Side-chain swaps in a nanobody against a fungal Tudor domain protein

The nanobody covers a patch of strands on the target, along with the adjoining loops and part of the N-terminal tail. The surface mixes aromatic and aliphatic side chains with polar and charged ones. The target is a hypervirulence associated TUDOR domain-containing protein from Botryosphaeriaceae, possibly just one domain of it. All structures and outcomes here are predicted by a model, and none has been measured.

Target sequence: MANPGGDSAARLTRHSNPRLPAQEFAVGDRVQIKSEPQTQTYEITDAYINKGERVWMYSLKGEGEDEARLVEEGELKR

Starting nanobody: DVQLQESGGGLVQAGGSLRLSCAASGSTDPIELAGWWRQAPGKEREFVARIFSNGDAALADSVKGRFTISIDSAENTLALQMNRLKPEDTAVYYCFAFLRYEYWGQGTQVTVSS

In silico complex, binder last:
Amino acid sequence: MANPGGDSAARLTRHSNPRLPAQEFAVGDRVQIKSEPQTQTYEITDAYINKGERVWMYSLKGEGEDEARLVEEGELKR
Amino acid sequence: DVQLQESGGGLVQAGGSLRLSCAASGSTDPIELAGWWRQAPGKEREFVARIFSNGDAALADSVKGRFTISIDSAENTLALQMNRLKPEDTAVYYCFAFLRYEYWGQGTQVTVSS
């Protein structure tokens, strides 16, 4: 099950640090990686804000896969 | 191939300290993001802390001010310094790390007695 304990918007709000980018995707969303075939979809299992680079990073898990991978927000689409 | 090995757990009195370590082996890829989760008996697992390789750290509210997370990218190791321990901190602590893919350790028991 995806972990709600990451850096999700509920824990790192823009009100407390308005210079951080908005979190575009949520834990549980199904997404695609832009550079991959549309038939390959992933569930977001967690989200992390890299404050130094000002980018959201997402833990993704493909259908039937045990191993998650970390992917930058800009590489994702719905 | 890739193995994460936790160490440093054990039994400690309330108010005491422990330092957990997690070492990654079997890969030349650097750790990009790593941290700890914990699970107490009969409870769901709980996020504790994570750190990016650039030093950007975040900790759960329940441990802020008491725990510190750090990473040594050259040795592919991370550490969790746990101070002012409370009985509620009793749990199995699991490290996780992304070295291209996510890996998990087997867990180390931390028991805090009153």

Numbering runs sequentially along each chain, with no antibody scheme. Every swap is on the binder, and each candidate is built from and compared with the current lead, initially the starting nanobody.

The first candidate, F52L+E102Y, is a far poorer predicted binder. In the lead, CDR2's Phe52 rests against target Tyr48, Ile49, Asn50 and Met57, while CDR3's Glu102 lies against target Ala68 and shares a backbone hydrogen bond with it. The candidate cannot be placed reliably, so its contacts are unknown. Either the lost ring at 52 or the added ring at 102 could be responsible.

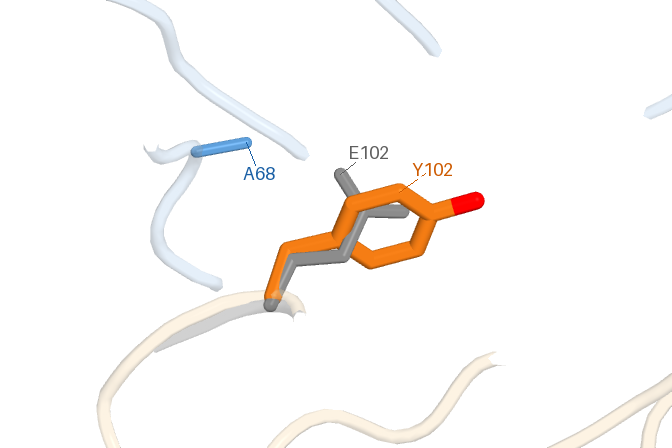
E102Y laid onto the earlier design's pose near Ala68, with the old side chain gray, the new one orange and target residues blue. Each close-up shows one of several predicted models, with close polar atoms joined by dashes; some don't hold up in repeat predictions, and the text doesn't count them.

With R50N+E102Q, the modelled interface holds about level. Arg50 in CDR2 has a salt bridge to target Asp7, contact with Tyr48 and a hydrogen bond to the Ile49 backbone, whereas the shorter, neutral asparagine only grazes Ala9 and Tyr48. Gln102 keeps the Ala68 contacts. Elsewhere, binder Phe47 leaves target Arg11, but binder Ala57 gains a backbone hydrogen bond to Lys51 and binder Phe98 reaches Tyr48, which may offset the losses. The lead is unchanged.

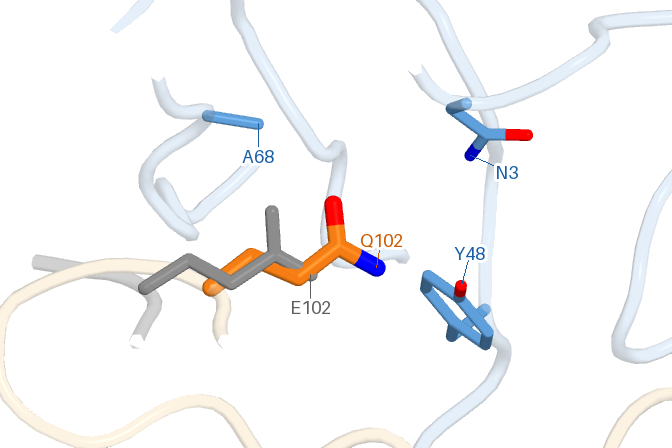
E102Q with target Asn3, Tyr48 and Ala68.

E102M alone gives a poorer predicted binder, with no trustworthy placement. Methionine could in principle make the same backbone hydrogen bond to target Ala68 as glutamate, so the position may prefer a polar tip.

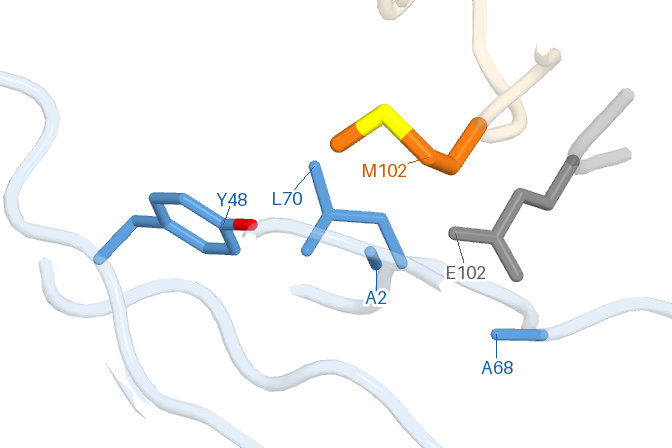
E102M with target Ala2, Tyr48, Ala68 and Leu70.

Next is N54D+A58T, and the modelled interface improves. Both positions are in CDR2. Asp54 keeps the asparagine's hydrogen bond to target Asn50, although it brings a like charge near Glu53. Ala58 only brushes target Asp7, while threonine, with its hydroxyl, hydrogen bonds to Lys51. Binder Asp56 also settles against Asn50, while the Phe47 contact with Arg11 and Arg50's bond to Ile49 disappear. The new Lys51 bond is a plausible benefit, but neither swap is tested alone. Both go into the current lead.

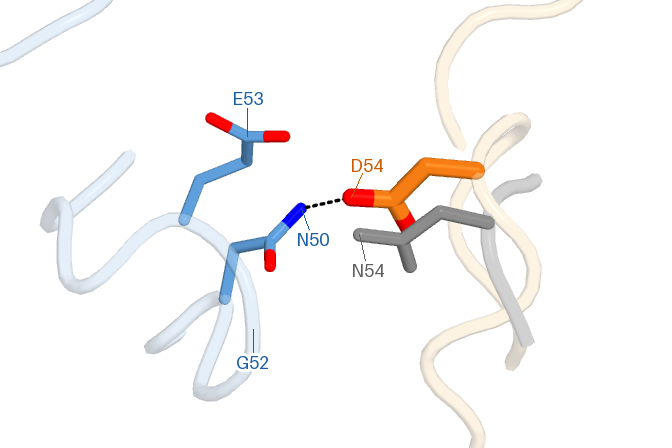
N54D with target Asn50, Gly52 and Glu53.

The modelled interface deteriorates sharply with L33V+F98H. In the lead, CDR1's Leu33 touches target Tyr48 and Leu70, and CDR3's Phe98 sits among Tyr48, Ser59, Ala68, Arg69 and Leu70. Valine is shorter and histidine smaller and more polar, so both may weaken the same hydrophobic cluster. No dependable pose emerges to show which matters more.

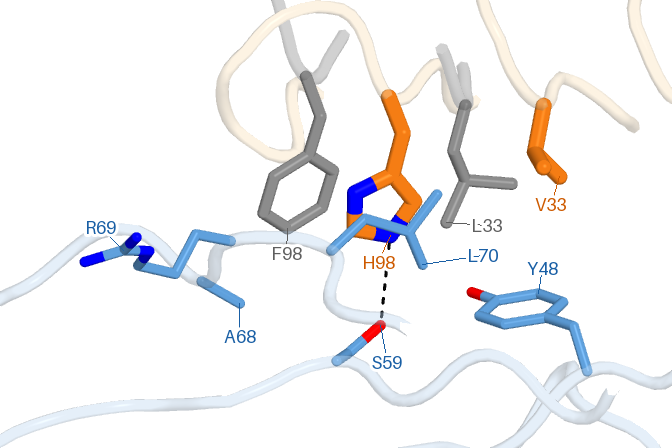
F98H and L33V with target Tyr48, Ser59, Ala68, Arg69 and Leu70.

F98V, by itself, makes a much poorer predicted binder. Its position on the target is uncertain, but a small branched side chain probably cannot span the space that phenylalanine fills between Tyr48 and Leu70. Being hydrophobic is apparently not enough.

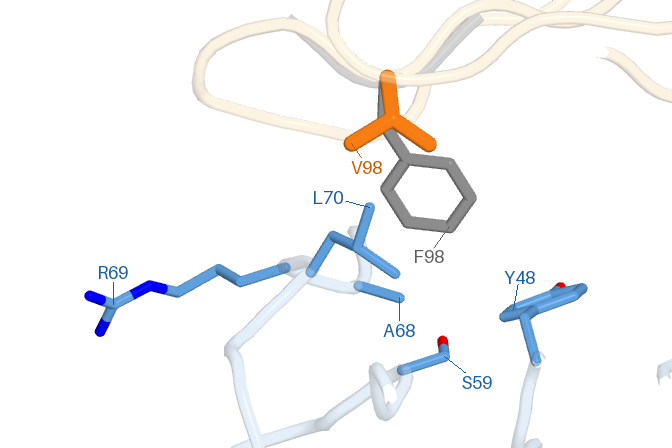
F98V laid onto the earlier design's pose, with target Tyr48, Ser59, Ala68, Arg69 and Leu70.

F98W also causes a steep deterioration of the modelled interface, again without a reliable pose. Tryptophan is aromatic, but its fused rings may be too wide for the site that holds phenylalanine. Together with the valine result, this suggests a narrow tolerance for shape.

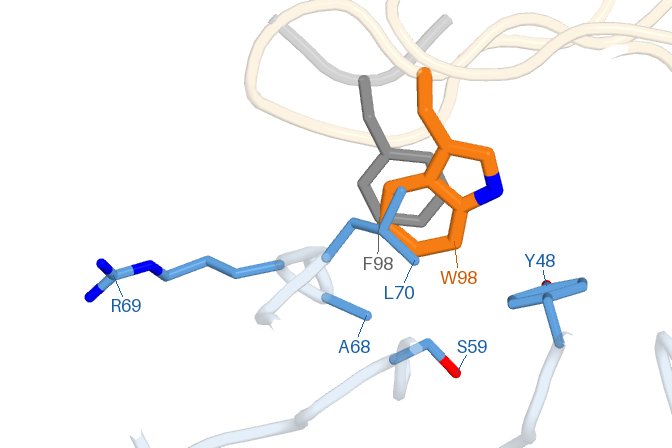
F98W with target Tyr48, Ser59, Ala68, Arg69 and Leu70.

Back in CDR2, D56S yields a poorer predicted binder. Asp56 lies against target Asn50 and Lys51, hydrogen bonds to the backbone of Lys51 and Gly52, and forms a salt bridge with Lys51. Serine only skims these residues, and binder Thr58 loses its Lys51 bond too. A short, neutral hydroxyl seems unable to replace a carboxylate that engages both the backbone and the lysine's charge.

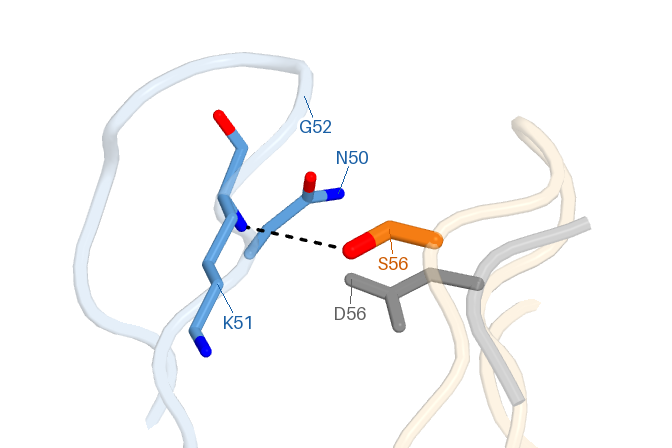
D56S with target Asn50, Lys51 and Gly52.

E102K produces a better predicted binder and joins the current lead. Lysine keeps glutamate's backbone hydrogen bond and contact with target Ala68, and nothing new appears, so the contacts do not explain the gain. A positive charge may simply suit the neighbourhood of target Asp46 and Glu67 better than a negative one.

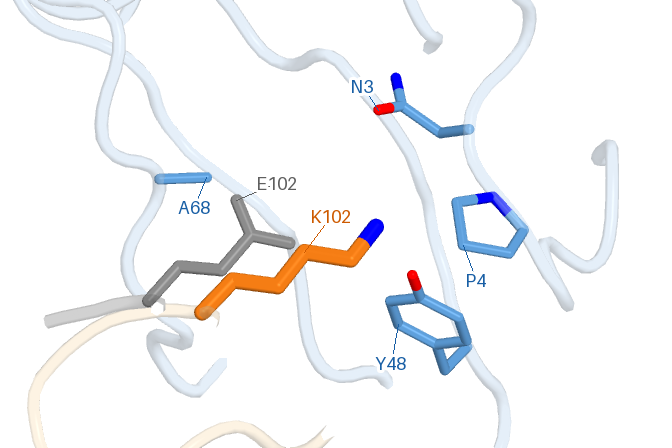
E102K with target Asn3, Pro4, Tyr48 and Ala68.

With F52I, the modelled interface deteriorates badly. Isoleucine still touches target Asn50 and Met57 but loses phenylalanine's contacts with Tyr48 and Ile49. This isolates position 52, and suggests that a flat ring covers this stretch of strand in a way that a branched aliphatic side chain cannot.

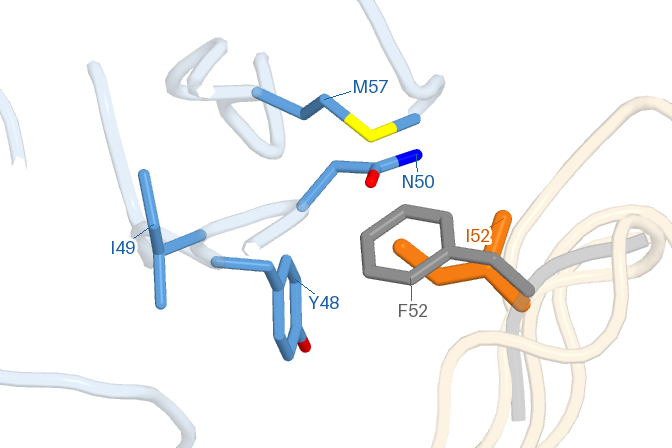
F52I with target Tyr48, Ile49, Asn50 and Met57.

The pair D54L+D56E is a far poorer predicted binder. Leu54 touches target Glu53 but cannot keep aspartate's hydrogen bond to Asn50. Glu56 remains against Lys51, yet loses the salt bridge and backbone bonds, and binder Thr58 lets go of Lys51. Retaining the charge at 56 does not preserve the network here, perhaps because glutamate is too long, though the leucine may share the blame.

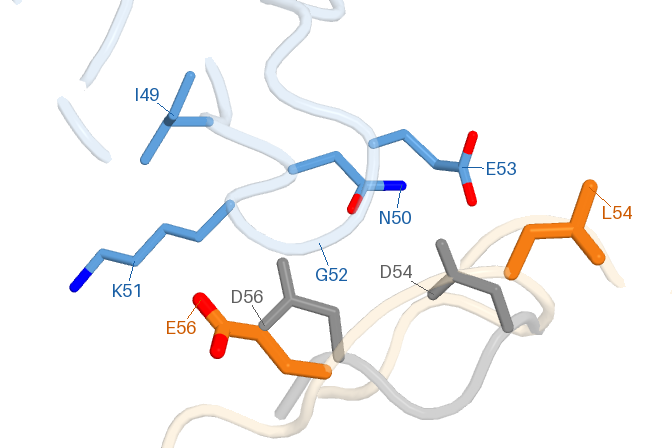
D56E and D54L with target Ile49, Asn50, Lys51, Gly52 and Glu53.

For F52Y+Y101L, the modelled interface deteriorates heavily and no convincing arrangement is found. One swap adds a hydroxyl to the ring lying against target Tyr48 and Met57. The other removes the CDR3 ring that contacts target Glu67 and Arg69. Crowding at the first site or lost contact at the second could each account for the result.

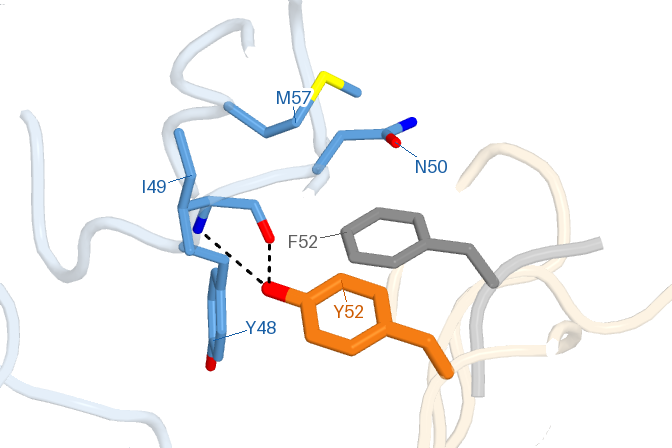
F52Y with target Tyr48, Ile49, Asn50 and Met57.

F98Y improves the modelled interface and is carried into the current lead. Tyrosine keeps phenylalanine's contacts with target Tyr48, Ser59 and Leu70, gives up those with Ala68 and Arg69, and adds hydrogen bonds to Tyr48 and Ser59. The ring apparently retains the fit while its hydroxyl finds polar partners. Binder Lys102 now also forms a salt bridge with target Asp46, which may contribute.

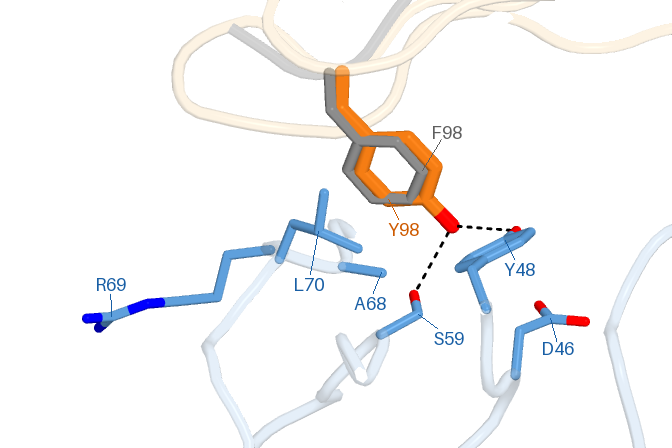
F98Y with target Asp46, Tyr48, Ser59, Ala68, Arg69 and Leu70.

Y98W leaves a much poorer predicted binder. Tryptophan sits against target Ser59, Ala68, Arg69 and Leu70, but loses the Tyr48 contact and tyrosine's hydrogen bonds. Binder Lys102 loses its Asp46 salt bridge and Ala68 backbone bond, and framework Trp37 leaves target Gly5. The wider ring seems to disturb its neighbours, consistent with the earlier tryptophan result.

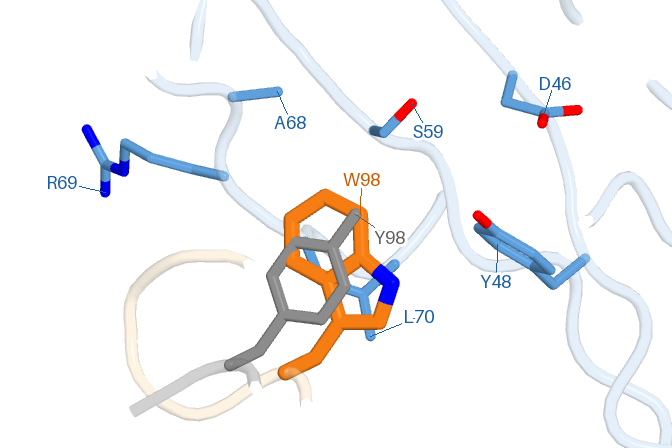
Y98W with target Asp46, Tyr48, Ser59, Ala68, Arg69 and Leu70.

Under Y98Q the modelled interface deteriorates severely, and the binder has no reliable placement. Glutamine can form hydrogen bonds, but it lacks tyrosine's rigid face against target Tyr48 and Leu70. Polarity at this position seems useful only on a ring that fits.

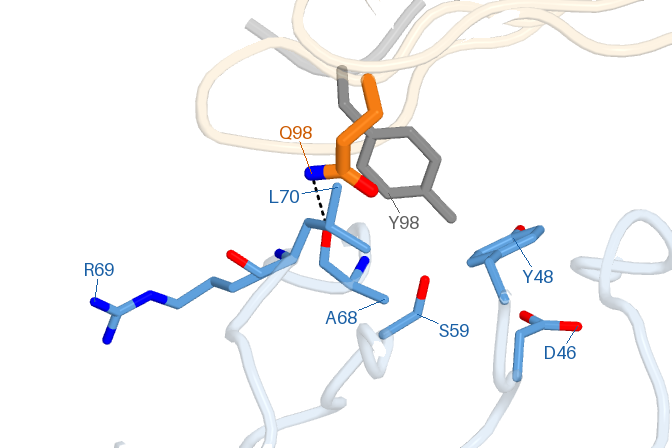
Y98Q with target Asp46, Tyr48, Ser59, Ala68, Arg69 and Leu70.

D56Q is a poorer predicted binder. The longer, uncharged glutamine makes only glancing contact with target Asn50, Lys51 and Gly52, in place of aspartate's salt bridge and backbone bonds. The Ala57 bond to target Lys51 and the Lys102 bridge to target Asp46 also go. A new hydrogen bond from binder Trp37 to target Asn3 evidently does not compensate.

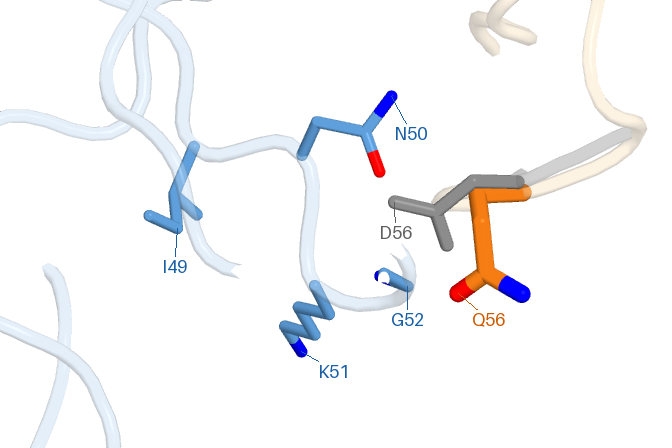
D56Q with target Ile49, Asn50, Lys51 and Gly52.

With D56L, the modelled interface deteriorates greatly. Leucine keeps only the contact with target Asn50, and its hydrocarbon side chain can neither hydrogen bond to the loop nor pair with Lys51. The same Ala57 and Lys102 interactions are lost, although binder Trp104 picks up target Met1. The outcome suggests that this polar site tolerates a greasy group even less than serine or glutamine.

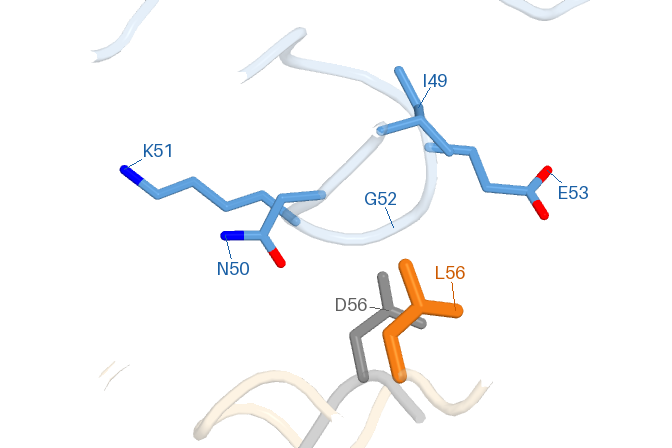
D56L with target Ile49, Asn50, Lys51, Gly52 and Glu53.

The best design overall carries N54D+A58T+E102K+F98Y. It is a far better predicted binder than the starting nanobody, although confidence in its modelled interface is only moderate.

Final nanobody: DVQLQESGGGLVQAGGSLRLSCAASGSTDPIELAGWWRQAPGKEREFVARIFSDGDATLADSVKGRFTISIDSAENTLALQMNRLKPEDTAVYYCFAYLRYKYWGQGTQVTVSS

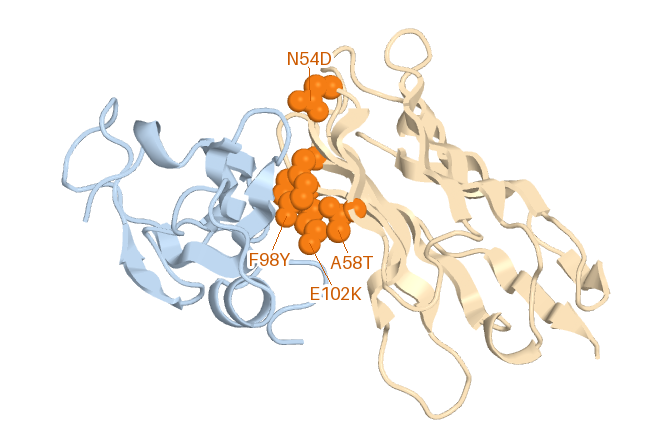
The whole final complex, with the target pale blue, the binder pale orange and side chains that differ from the start as orange spheres.

For this target, the predictions favor closely fitting rings on either side of Tyr48. Binder position 98 does best as tyrosine, which contacts Leu70 and hydrogen bonds to Tyr48 and Ser59. Phenylalanine is second, while valine, glutamine and tryptophan are best avoided. Position 52 favors phenylalanine over isoleucine against Tyr48, Ile49, Asn50 and Met57. Leu33 and Tyr101 are sensible to keep, though they are only changed alongside other swaps.

At the target's Asn50 to Gly52 stretch, the predictions favor short polar side chains. Aspartate at binder position 56 is the clearest preference, since it engages both the backbone and the charge of Lys51, and neutral or hydrophobic replacements fall short. Asp54 and Thr58 are supported as a pair, bonding to Asn50 and Lys51 respectively. Binder Arg50 pairs with target Asp7 but appears less critical.

At binder position 102, the predictions favor lysine over glutamate, and methionine does worse than glutamate. In the final model, that lysine keeps the backbone bond to target Ala68 and reaches Asp46. Overall, the modelled interface favors rings of the right size on the strands and matched polar groups around them, so avoid reshaping those rings or putting hydrophobic side chains in the polar positions.